A computed minibinder series against a RelE-family toxin

The target is the addiction module toxin RelE from Betaproteobacteria, and the sequence used here may be one domain of it. RelE-type toxins are the toxic half of bacterial toxin–antitoxin pairs.

Target sequence: MPKRTAPSKAASTAAPPVAEARVFKTAWFARAARKRGITDPELCKAMKEVMEGKADPLGGGVWKKRLNDNMDRSIIAAKGEKNWIFMFLFMKKDRENIDKAEETHFKKLAGSYALLTPAAITALLKSSDFVEICHEEC

Starting binder, 65 residues: DDEEFFEEFLRENDSEEARELFRVLREIYRFLRRMARRNGYDEEDIREIRRVVFSLLRVLLDSMQ

This is the structural model for those sequences.
């Protein structure tokens, strides 16, 4: 008789629309991630965990997530309606504590991202200012 | 200079909303530049930050029209 070893990945009936979510890196985040050897699959796993609430909410759609595969590295992500954007990679562990003013600035940036229309996103992709990742069903 | 360019661009799109967006994004750019330098990002990274923030301003202003 087979044992159920990992059935918990089944989405709940009211699961968030993860399949409809779009995930992006800013160009500077993409470059920083390459320098640190952080791959797109690792980033997609981390963002899925952020979408599941397994991260520190800072408010205003801003999340701080520690990357398990790179131990002690943190990212700042922004949530819009369907868009999730990697905004910043902390490259030095002792610089990962942010103060209230820094939180406010990240929230302002997230607010600007929340105003992006689909046409605006398309333009940012064409200029390579944003990079889209996590294409599970191409 | 980036700030002068932003100000010239704003003159073509002057409105209360455009001026506020410009102020916010300029503040955000300065913040990101400082954070990046504290985290050992190089000058190419900072140029990319500037490019993305400018592009963000442009696409948001275009969306307001």
């Amino acid at each position: 008789m087979p044992k159920r070893t990992a059935p918990s990945k089944a989405a709940s009936t009211a699961a968030p629309p993860v399949a409809e979510a779009r995930v992006f890196k800013t160009a500077w985040f993409a470059r920083a991630a390459r320098k640190r050897g952080i791959t797109d699959p690792e980033l997609c796993k981390a963002m899925k965990e952020v979408m599941e609430g397994k991260a520190d909410p800072l408010g205003g759609g801003v999340w701080k997530k520690r990357l398990n595969d790179n131990m002690d590295r943190s990212i700042i992500a922004a949530k819009g309606e369907k868009n999730w954007i990697f905004m910043f990679l902390f490259m030095k562990k002792d610089r990962e504590n942010i103060d209230k003013a820094e939180e406010t600035h990240f929230k302002k940036l997230a607010g600007s991202y929340a105003l992006l229309t689909p046409a605006a996103i398309t333009a940012l992709l064409k200029s390579s200012d944003f990079v889209e990742i996590c294409h599970e069903e191409c | 200079d980036d700030e002068e360019f932003f100000e010239e661009f704003l003159r073509e799109n002057d409105s209360e909303e455009a001026r506020e967006l410009f102020r916010v994004l300029r503040e955000i750019y300065r913040f990101l530049r400082r954070m990046a330098r504290r985290n050992g990002y190089d000058e190419e990274d900072i140029r990319e930050i500037r490019r993305v923030v400018f592009s963000l301003l442009r696409v948001l202003l275009d969306s307001m029209q």

Every structure and every verdict on binding here is computed from predicted models; nothing has been measured at the bench.

The site on the target is a greasy patch ringed by charge. Its nonpolar part is made of Trp28 and Ala32 on one helix, Phe88 and Phe90 on a strand, Phe106 and Leu109 on another helix, and Leu115, Leu116, Ala120 and Leu124 toward one end. Around these lie the basic residues Arg31, Lys35, Arg95 and Lys108, and the acidic residues Glu102 and Asp129. The binder meets this surface with its second and third helices and the loop between them. From helix 2, the binder's Ile28, Phe31, Leu32 and Met35 cover the target's aromatic and aliphatic residues, while Glu27 and Arg38 pair with target charges. In the loop, Tyr41 sits on Ala32, Phe88 and Met91, and Asp42 forms salt bridges with Arg31 and Lys35. From helix 3, Val52, Leu56, Val59 and Leu60 supply nonpolar contacts, and Arg51 pairs with Asp129.

The first round makes the swap Glu48→Val. Glu48 is on helix 3 of the binder, where it rests against the target's Trp28. Binding of the binder after Glu48→Val is predicted to be better than that of the starting design, so the swap is carried forward. Val48 now lies against Ala27, Trp28 and Arg31 of the target, and nearby the binder's Arg51 gains a hydrogen bond to the backbone of Ser128. The likely reason is that a small nonpolar side chain suits the tryptophan and alanine better than a charged one does.

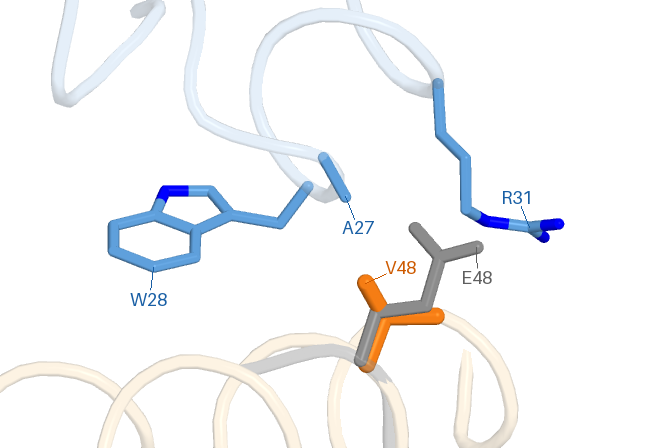
Close-up of Glu48→Val, old side chain in gray and new one in orange, with the target's Ala27, Trp28 and Arg31 in blue. In every panel, a dashed line is a polar contact in that particular model; the description keeps to bonds found in a majority of the models.

The next round tries Ser63→Gln, near the end of helix 3. The serine comes only marginally close to the target's Thr117 and Ala120. The predicted outcome of Ser63→Gln for engagement of the target is no change, and the running best stays as it was. In the model the glutamine rests on Thr117 and hydrogen-bonds to it, as well as to the backbone of Leu115 and Thr117. Perhaps these polar contacts merely replace ones made with water, which would leave little net gain.

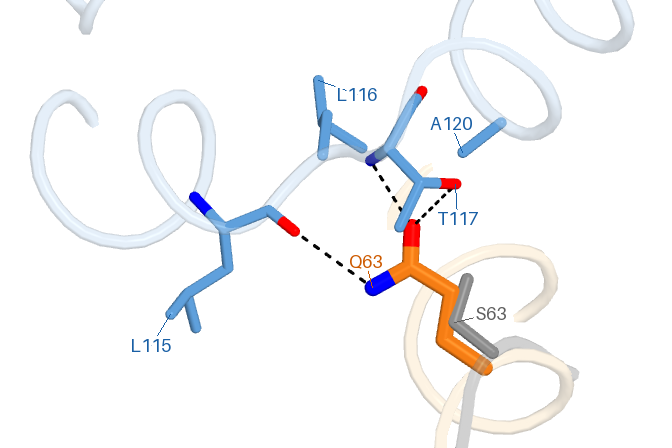
Close-up of Ser63→Gln with the target's Leu115, Leu116, Thr117 and Ala120.

Then comes Ala36→Glu. Ala36 sits on helix 2 among the main contact residues, yet it makes only a glancing approach to the target's Phe88. Our model suggests that Ala36→Glu strongly hinders recognition of the target, and the swap is dropped. Glu36 comes near Trp28 and Phe88 without settling on either. Its neighbors on the binder shift too: Leu32 leaves Leu109, while Met35 and Asn39 both leave Phe90, with Met35 moving onto Arg95. A plausible reading is that a larger, charged side chain is poorly suited to a spot facing aromatic residues.

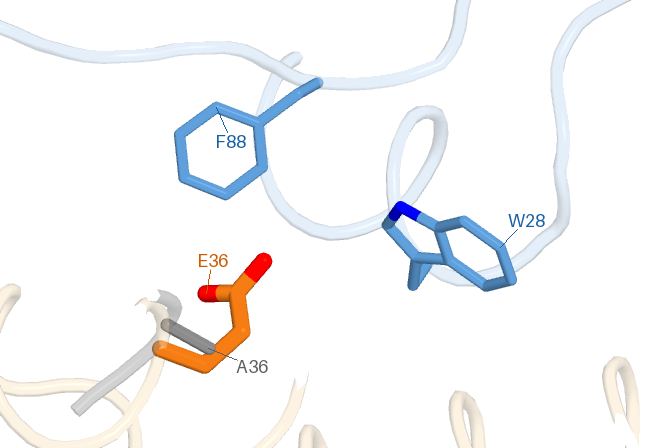
Close-up of Ala36→Glu with the target's Trp28 and Phe88.

The following round pairs Ser15→Thr + Asn39→Ser. Ser15 lies in a binder loop with no lasting contact to the target. Asn39, at the end of helix 2, lies against Phe88 and Phe90, and its side chain hydrogen-bonds to the backbone of Met91 and Lys92. With the running best as the baseline, the pair is predicted to keep affinity for the target at baseline, so it is not adopted. Thr15 still touches nothing. Ser39 keeps Phe88 and gains a hydrogen bond to Arg95, but the binder's Met35 loses Phe90 and Glu102, and Arg38 loses its salt bridge with Glu102. The contacts alone do not explain why these losses carry no predicted cost.

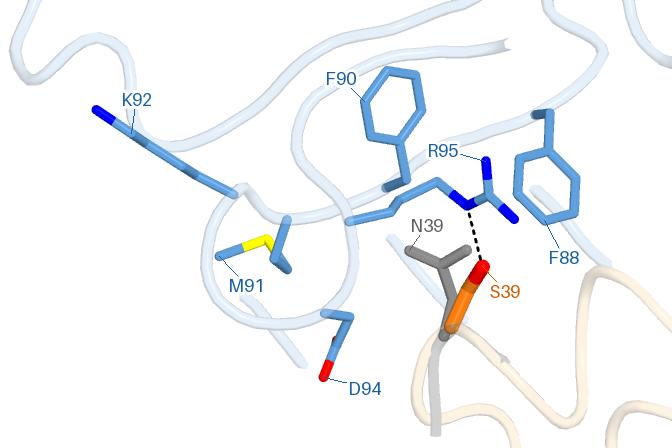
Close-up of Asn39→Ser with the target's Phe88, Phe90, Met91, Lys92, Asp94 and Arg95.

Next is Tyr41→Leu, in the loop between helices 2 and 3. The tyrosine covers Ala32, Phe88 and Met91 of the target and hydrogen-bonds through its side chain to the backbone of Leu89. Of the two, the running best and the Tyr41→Leu variant, the better predicted binder of the target is the running best, which is kept. Leu41 retains only a slight contact with Ala32, and the neighboring Asn39 loses its hydrogen bonds to the backbone of Met91 and Lys92. Leucine has neither the aromatic ring nor the hydroxyl, which probably accounts for the loss.

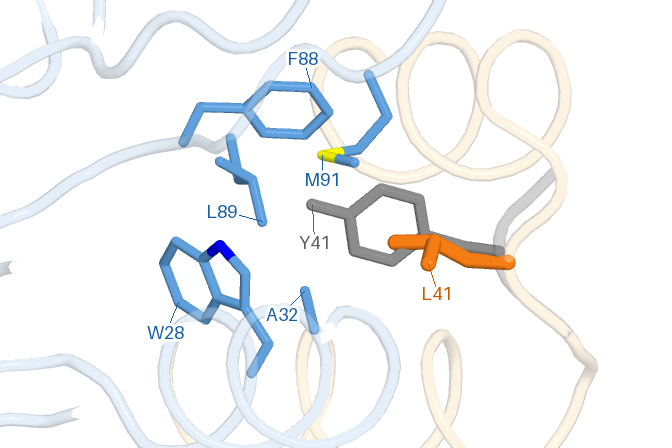
Close-up of Tyr41→Leu with the target's Trp28, Ala32, Phe88, Leu89 and Met91.

Another double swap follows, Phe31→Val + Met35→Lys, both on helix 2. Phe31 packs against Glu102, His105 and Phe106 of the target, and Met35 against Phe88, Phe90, Glu102 and Phe106. One would expect the double variant, compared with the running best, to bind the target just as tightly, and the running best stands. Val31 keeps Glu102 and His105 but gives up Phe106. Lys35 holds all four of the methionine's contacts, adding a salt bridge with Glu102 and a hydrogen bond to the backbone of Asn97. The new charge pairing may offset the smaller valine, but with both swaps made together neither effect can be isolated.

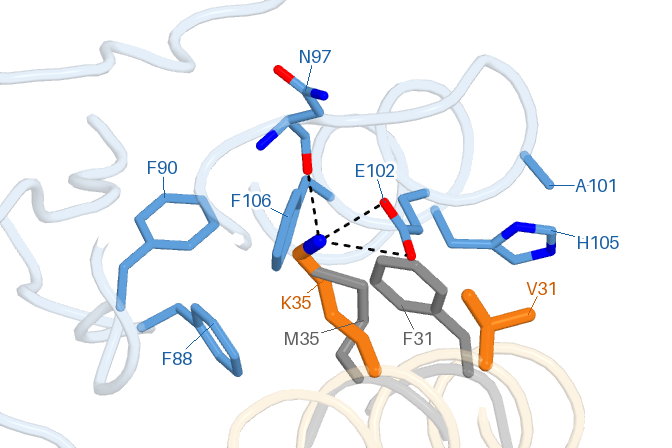
Close-up of Phe31→Val and Met35→Lys with the target's Phe88, Phe90, Asn97, Ala101, Glu102, His105 and Phe106.

Attention turns to the start of helix 3 with Asp45→Tyr. Asp45 forms salt bridges with the target's Arg31 and Lys35. Binding of the binder after Asp45→Tyr is predicted to be on par with that of the running best, so the aspartate remains. Tyr45 gives up both salt bridges and lies against Trp28 and Arg31 instead. Contact between the aromatic ring and these two residues plausibly makes up for the lost charge pairing.

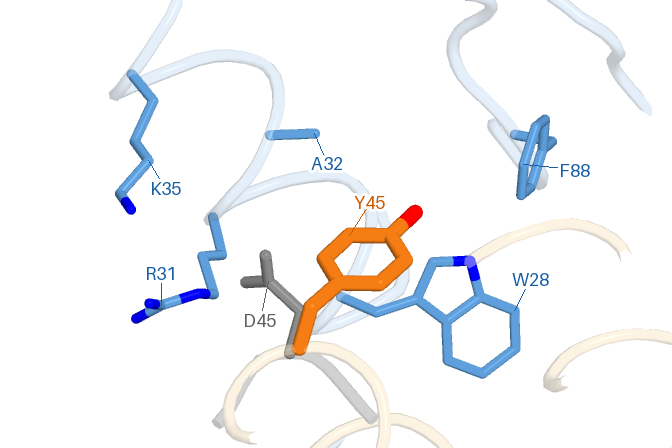
Close-up of Asp45→Tyr with the target's Trp28, Arg31, Ala32, Lys35 and Phe88.

The pair Phe54→Arg + Leu57→Ala is also on helix 3, but at positions where neither original residue has a lasting contact with the target. The predicted outcome of the pair for engagement of the target is an improvement, and both swaps join Glu48→Val in the running best. Arg54 and Ala57 make no lasting contact either, so the interface does not explain the result. An effect on the binder itself is possible, but the contacts do not show one, and the two swaps are never tested apart.

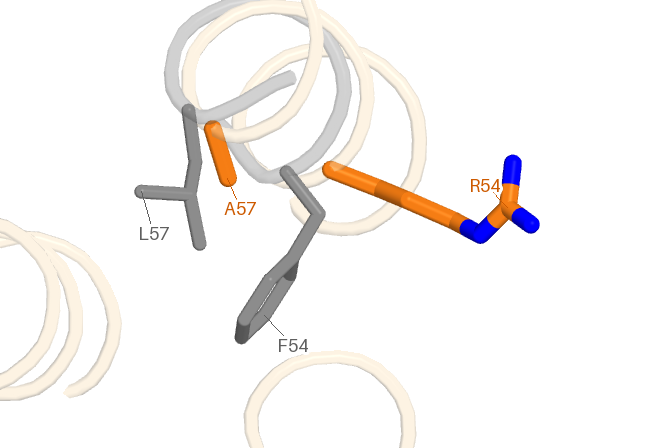
Close-up of Phe54→Arg and Leu57→Ala, with no target residue close enough to be drawn.

Against this updated baseline, the next swap is Leu32→Ala. Leu32 is on helix 2, where it packs against the target's Trp28 and Leu109. Our model suggests that Leu32→Ala severely hinders recognition of the target, and the leucine stays. Ala32 of the binder has no lasting contact with the target. The simplest inference is that alanine is too small to fill the space the leucine occupied between two nonpolar residues.

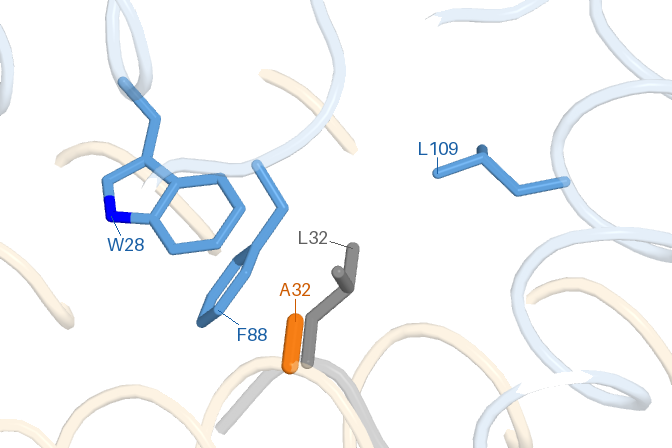
Close-up of Leu32→Ala with the target's Trp28, Phe88 and Leu109.

On helix 3, the next round tests Val52→Gln. Val52 touches Trp28 and Asp129 of the target. With the running best as the baseline, Val52→Gln is predicted to keep affinity for the target at baseline, and it is not taken up. Gln52 still touches both residues, reaches Thr26 and Phe130 as well, and hydrogen-bonds to Tyr113 and to the backbone of Asp129. The binder's Ser55, meanwhile, no longer packs against Asp129. The longer polar side chain seems to be tolerated because this part of the target offers both aromatic and polar partners.

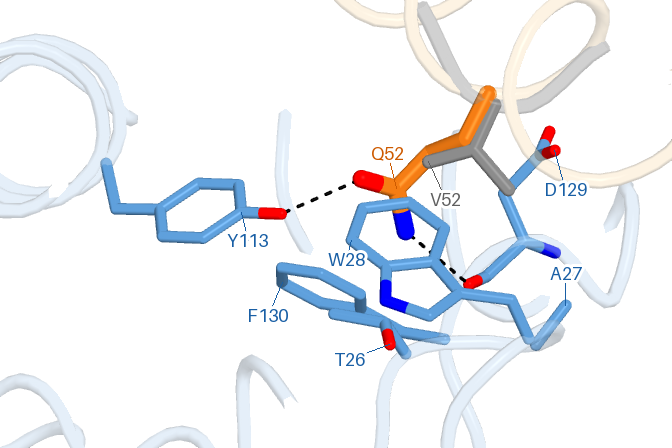
Close-up of Val52→Gln with the target's Thr26, Ala27, Trp28, Tyr113, Asp129 and Phe130.

The next round combines Asn39→Ser + Ser55→Ala. Asn39 lies on Phe88 and Phe90 and hydrogen-bonds to the backbone of Met91, while Ser55, on helix 3, packs against Asp129 and hydrogen-bonds to it. Of the two, the running best and the double variant, the better predicted binder of the target is neither, and the running best is unchanged. Ser39 keeps Phe88 and hydrogen-bonds to Arg95, and Ala55 keeps its packing on Asp129 without the hydrogen bond. The binder's Met35 trades Phe90 for Arg95. Both sites seem to tolerate a smaller side chain, at least in combination.

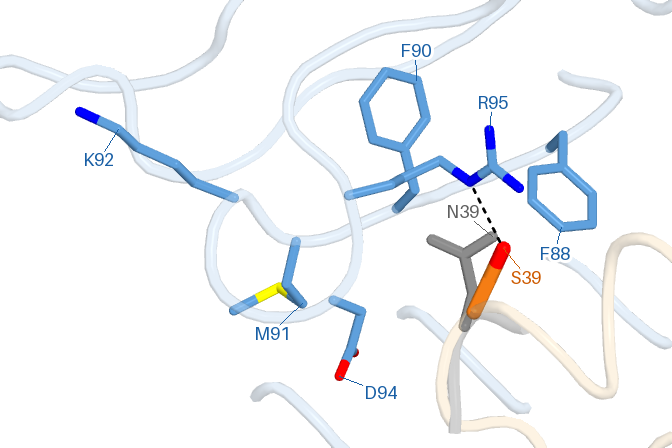
Close-up of Asn39→Ser with the target's Phe88, Phe90, Met91, Lys92, Asp94 and Arg95.

The loop position comes up again with Tyr41→Ile. The tyrosine here packs against Ala32 and Phe88 and hydrogen-bonds to the backbone of Leu89. One would expect the Tyr41→Ile variant, compared with the running best, to bind the target more weakly, so the tyrosine is retained. Ile41 makes no lasting contact, and the disturbance spreads along helix 2: Leu32 loses Leu109, Met35 loses Phe90 and Asn39 loses Phe88. As with leucine, the likely problem is an aliphatic side chain that replaces neither the ring nor the hydroxyl.

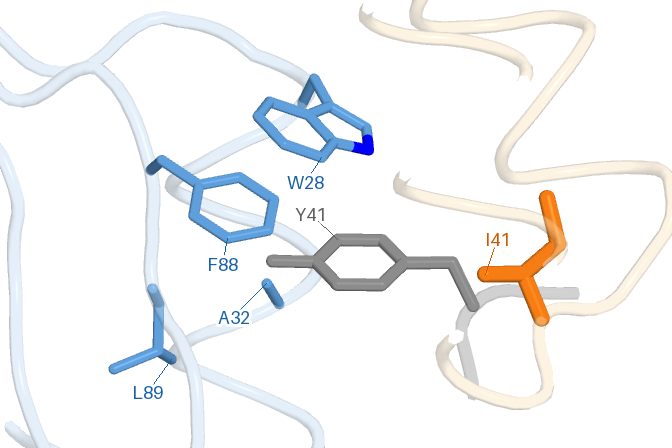
Close-up of Tyr41→Ile with the target's Trp28, Ala32, Phe88 and Leu89.

Next, Asn39→Gly removes the side chain at the end of helix 2 altogether, and with it the packing on Phe88 and Phe90 and the hydrogen bond to the backbone of Met91. Binding of the binder after Asn39→Gly is predicted to be on par with that of the running best, which does not change. Gly39 has only fleeting contact with the target's Arg36 and Asp94, and Met35 again moves from Phe90 to Arg95. The asparagine's contacts, though visible in the model, appear to add little to predicted binding.

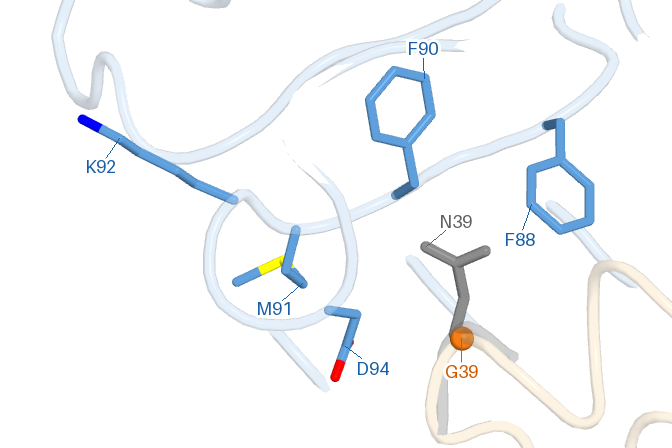
Close-up of Asn39→Gly with the target's Phe88, Phe90, Met91, Lys92 and Asp94.

Ser55→Ala is now tried alone. The serine packs on the target's Asp129 and hydrogen-bonds to it. The predicted outcome of Ser55→Ala for engagement of the target is no change, and the serine stays. Ala55 loses the hydrogen bond but keeps the packing, so that bond is probably worth little here.

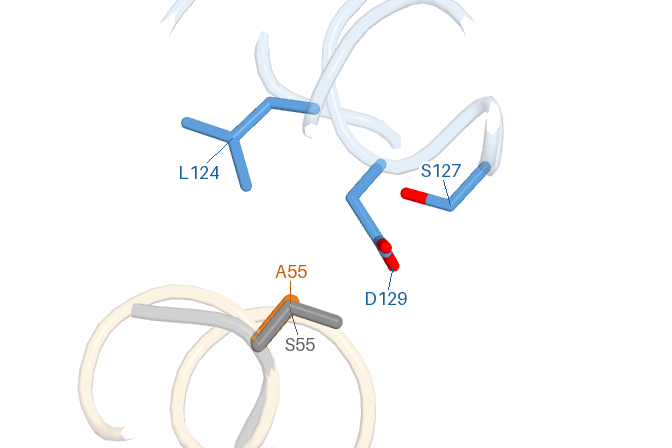
Close-up of Ser55→Ala with the target's Leu124, Ser127 and Asp129.

Ser63→Gln returns, this time in the updated background, where the serine has only a faint contact with Thr117. Our model suggests that Ser63→Gln does not affect recognition of the target, and it is again left out. The glutamine makes the same contacts as before: packing on Thr117, a hydrogen bond to that residue, and others to the backbone of Leu115 and Thr117. Extra polar contacts at this end of the interface once more seem to bring no net gain.

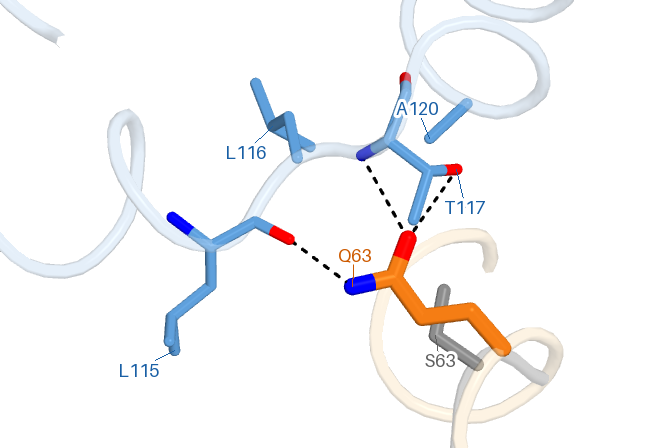
Close-up of Ser63→Gln in the updated background with the target's Leu115, Leu116, Thr117 and Ala120.

The same swap then appears with a partner, as Arg38→Glu + Ser63→Gln. Arg38, on helix 2, forms a salt bridge with the target's Glu102 but also sits close to Arg95, a like charge. Ser63 is again barely in contact with Thr117. With the running best as the baseline, the pair is predicted to keep affinity for the target at baseline, and neither swap is adopted. Glu38 now has its like charge near Glu102, and its backbone hydrogen-bonds to Lys92, while Gln63 repeats its earlier contacts. Arg38 had one favorable and one unfavorable charge nearby, which may be why reversing it costs so little.

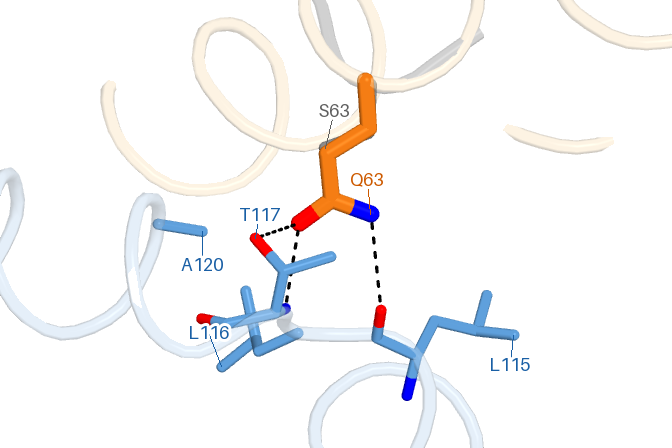
Close-up of Ser63→Gln, made together with Arg38→Glu, with the target's Leu115, Leu116, Thr117 and Ala120.

The next pair is Asp45→Leu + Ser55→Leu, both on helix 3. Asp45 forms salt bridges with Arg31 and Lys35, and Ser55 packs on and hydrogen-bonds to Asp129. Of the two, the running best and the double variant, the better predicted binder of the target is the running best, by a wide margin. Leu45 lies against Trp28 and Arg31, much as Tyr45 did, and Leu55 leaves Asp129 for Leu124. Since Asp45→Tyr and Ser55→Ala each came out neutral, losing those polar contacts does not by itself explain the drop. The bulk of Leu55 is one suspect, but the pair cannot be separated.

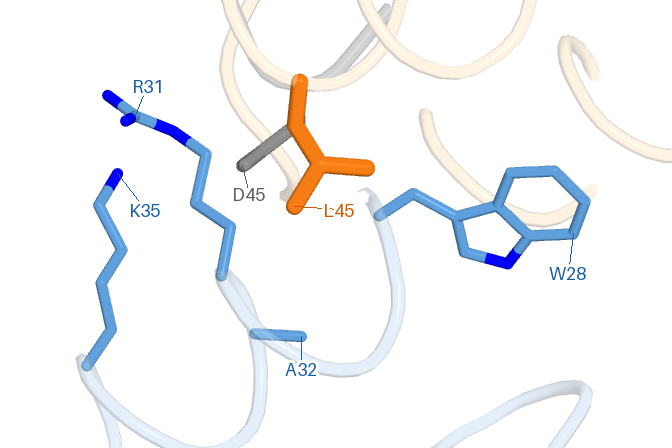
Close-up of Asp45→Leu with the target's Trp28, Arg31, Ala32 and Lys35.

The overall best is therefore the starting design with Glu48→Val + Phe54→Arg + Leu57→Ala. It is predicted to bind far better than the start, through an interface the model places with confidence.

Final binder sequence: DDEEFFEEFLRENDSEEARELFRVLREIYRFLRRMARRNGYDEEDIRVIRRVVRSLARVLLDSMQ

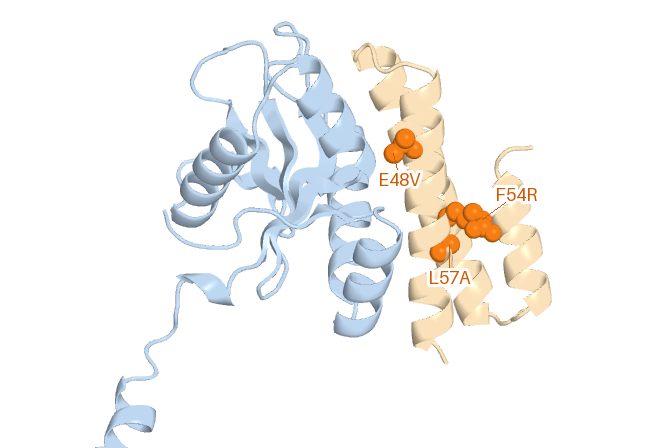
The whole final complex, target in pale blue and binder in pale orange, with the side chains that differ from the start shown as orange spheres.

What the predictions favor on this target is, first, a well-filled nonpolar center. Binder position 32 needs a side chain of about leucine's size against Trp28 and Leu109, since alanine is predicted to cost a great deal. Position 41 favors tyrosine, which combines an aromatic face for Ala32 and Phe88 with a hydrogen bond to the backbone of Leu89; leucine and isoleucine both fall short. Position 48 favors a small nonpolar residue beside Trp28, with valine predicted to beat glutamate. Position 36 is best kept small and uncharged, as glutamate there is predicted to be very damaging.

Other positions are more forgiving. Position 39 accepts glycine, and also serine in the pairs tried; 52 accepts valine or glutamine; 63 accepts serine or glutamine. Position 45 can pair with Arg31 and Lys35 as aspartate, or lie on Trp28 and Arg31 as tyrosine. Position 55 accepts serine or alanine, but leucine at 45 and 55 together is best avoided, with the blame unassigned. Positions 31 and 35 tolerate valine and lysine as a pair, and 38 tolerates glutamate alongside Gln63, though none of these three was tested alone. Arginine at 54 with alanine at 57 is favored as a pair, for reasons the contacts do not reveal. The broader lesson is that an added hydrogen bond at the rim often changes little in these predictions, whereas losing the nonpolar and aromatic contacts of Leu32 or Tyr41 is expected to cost binding.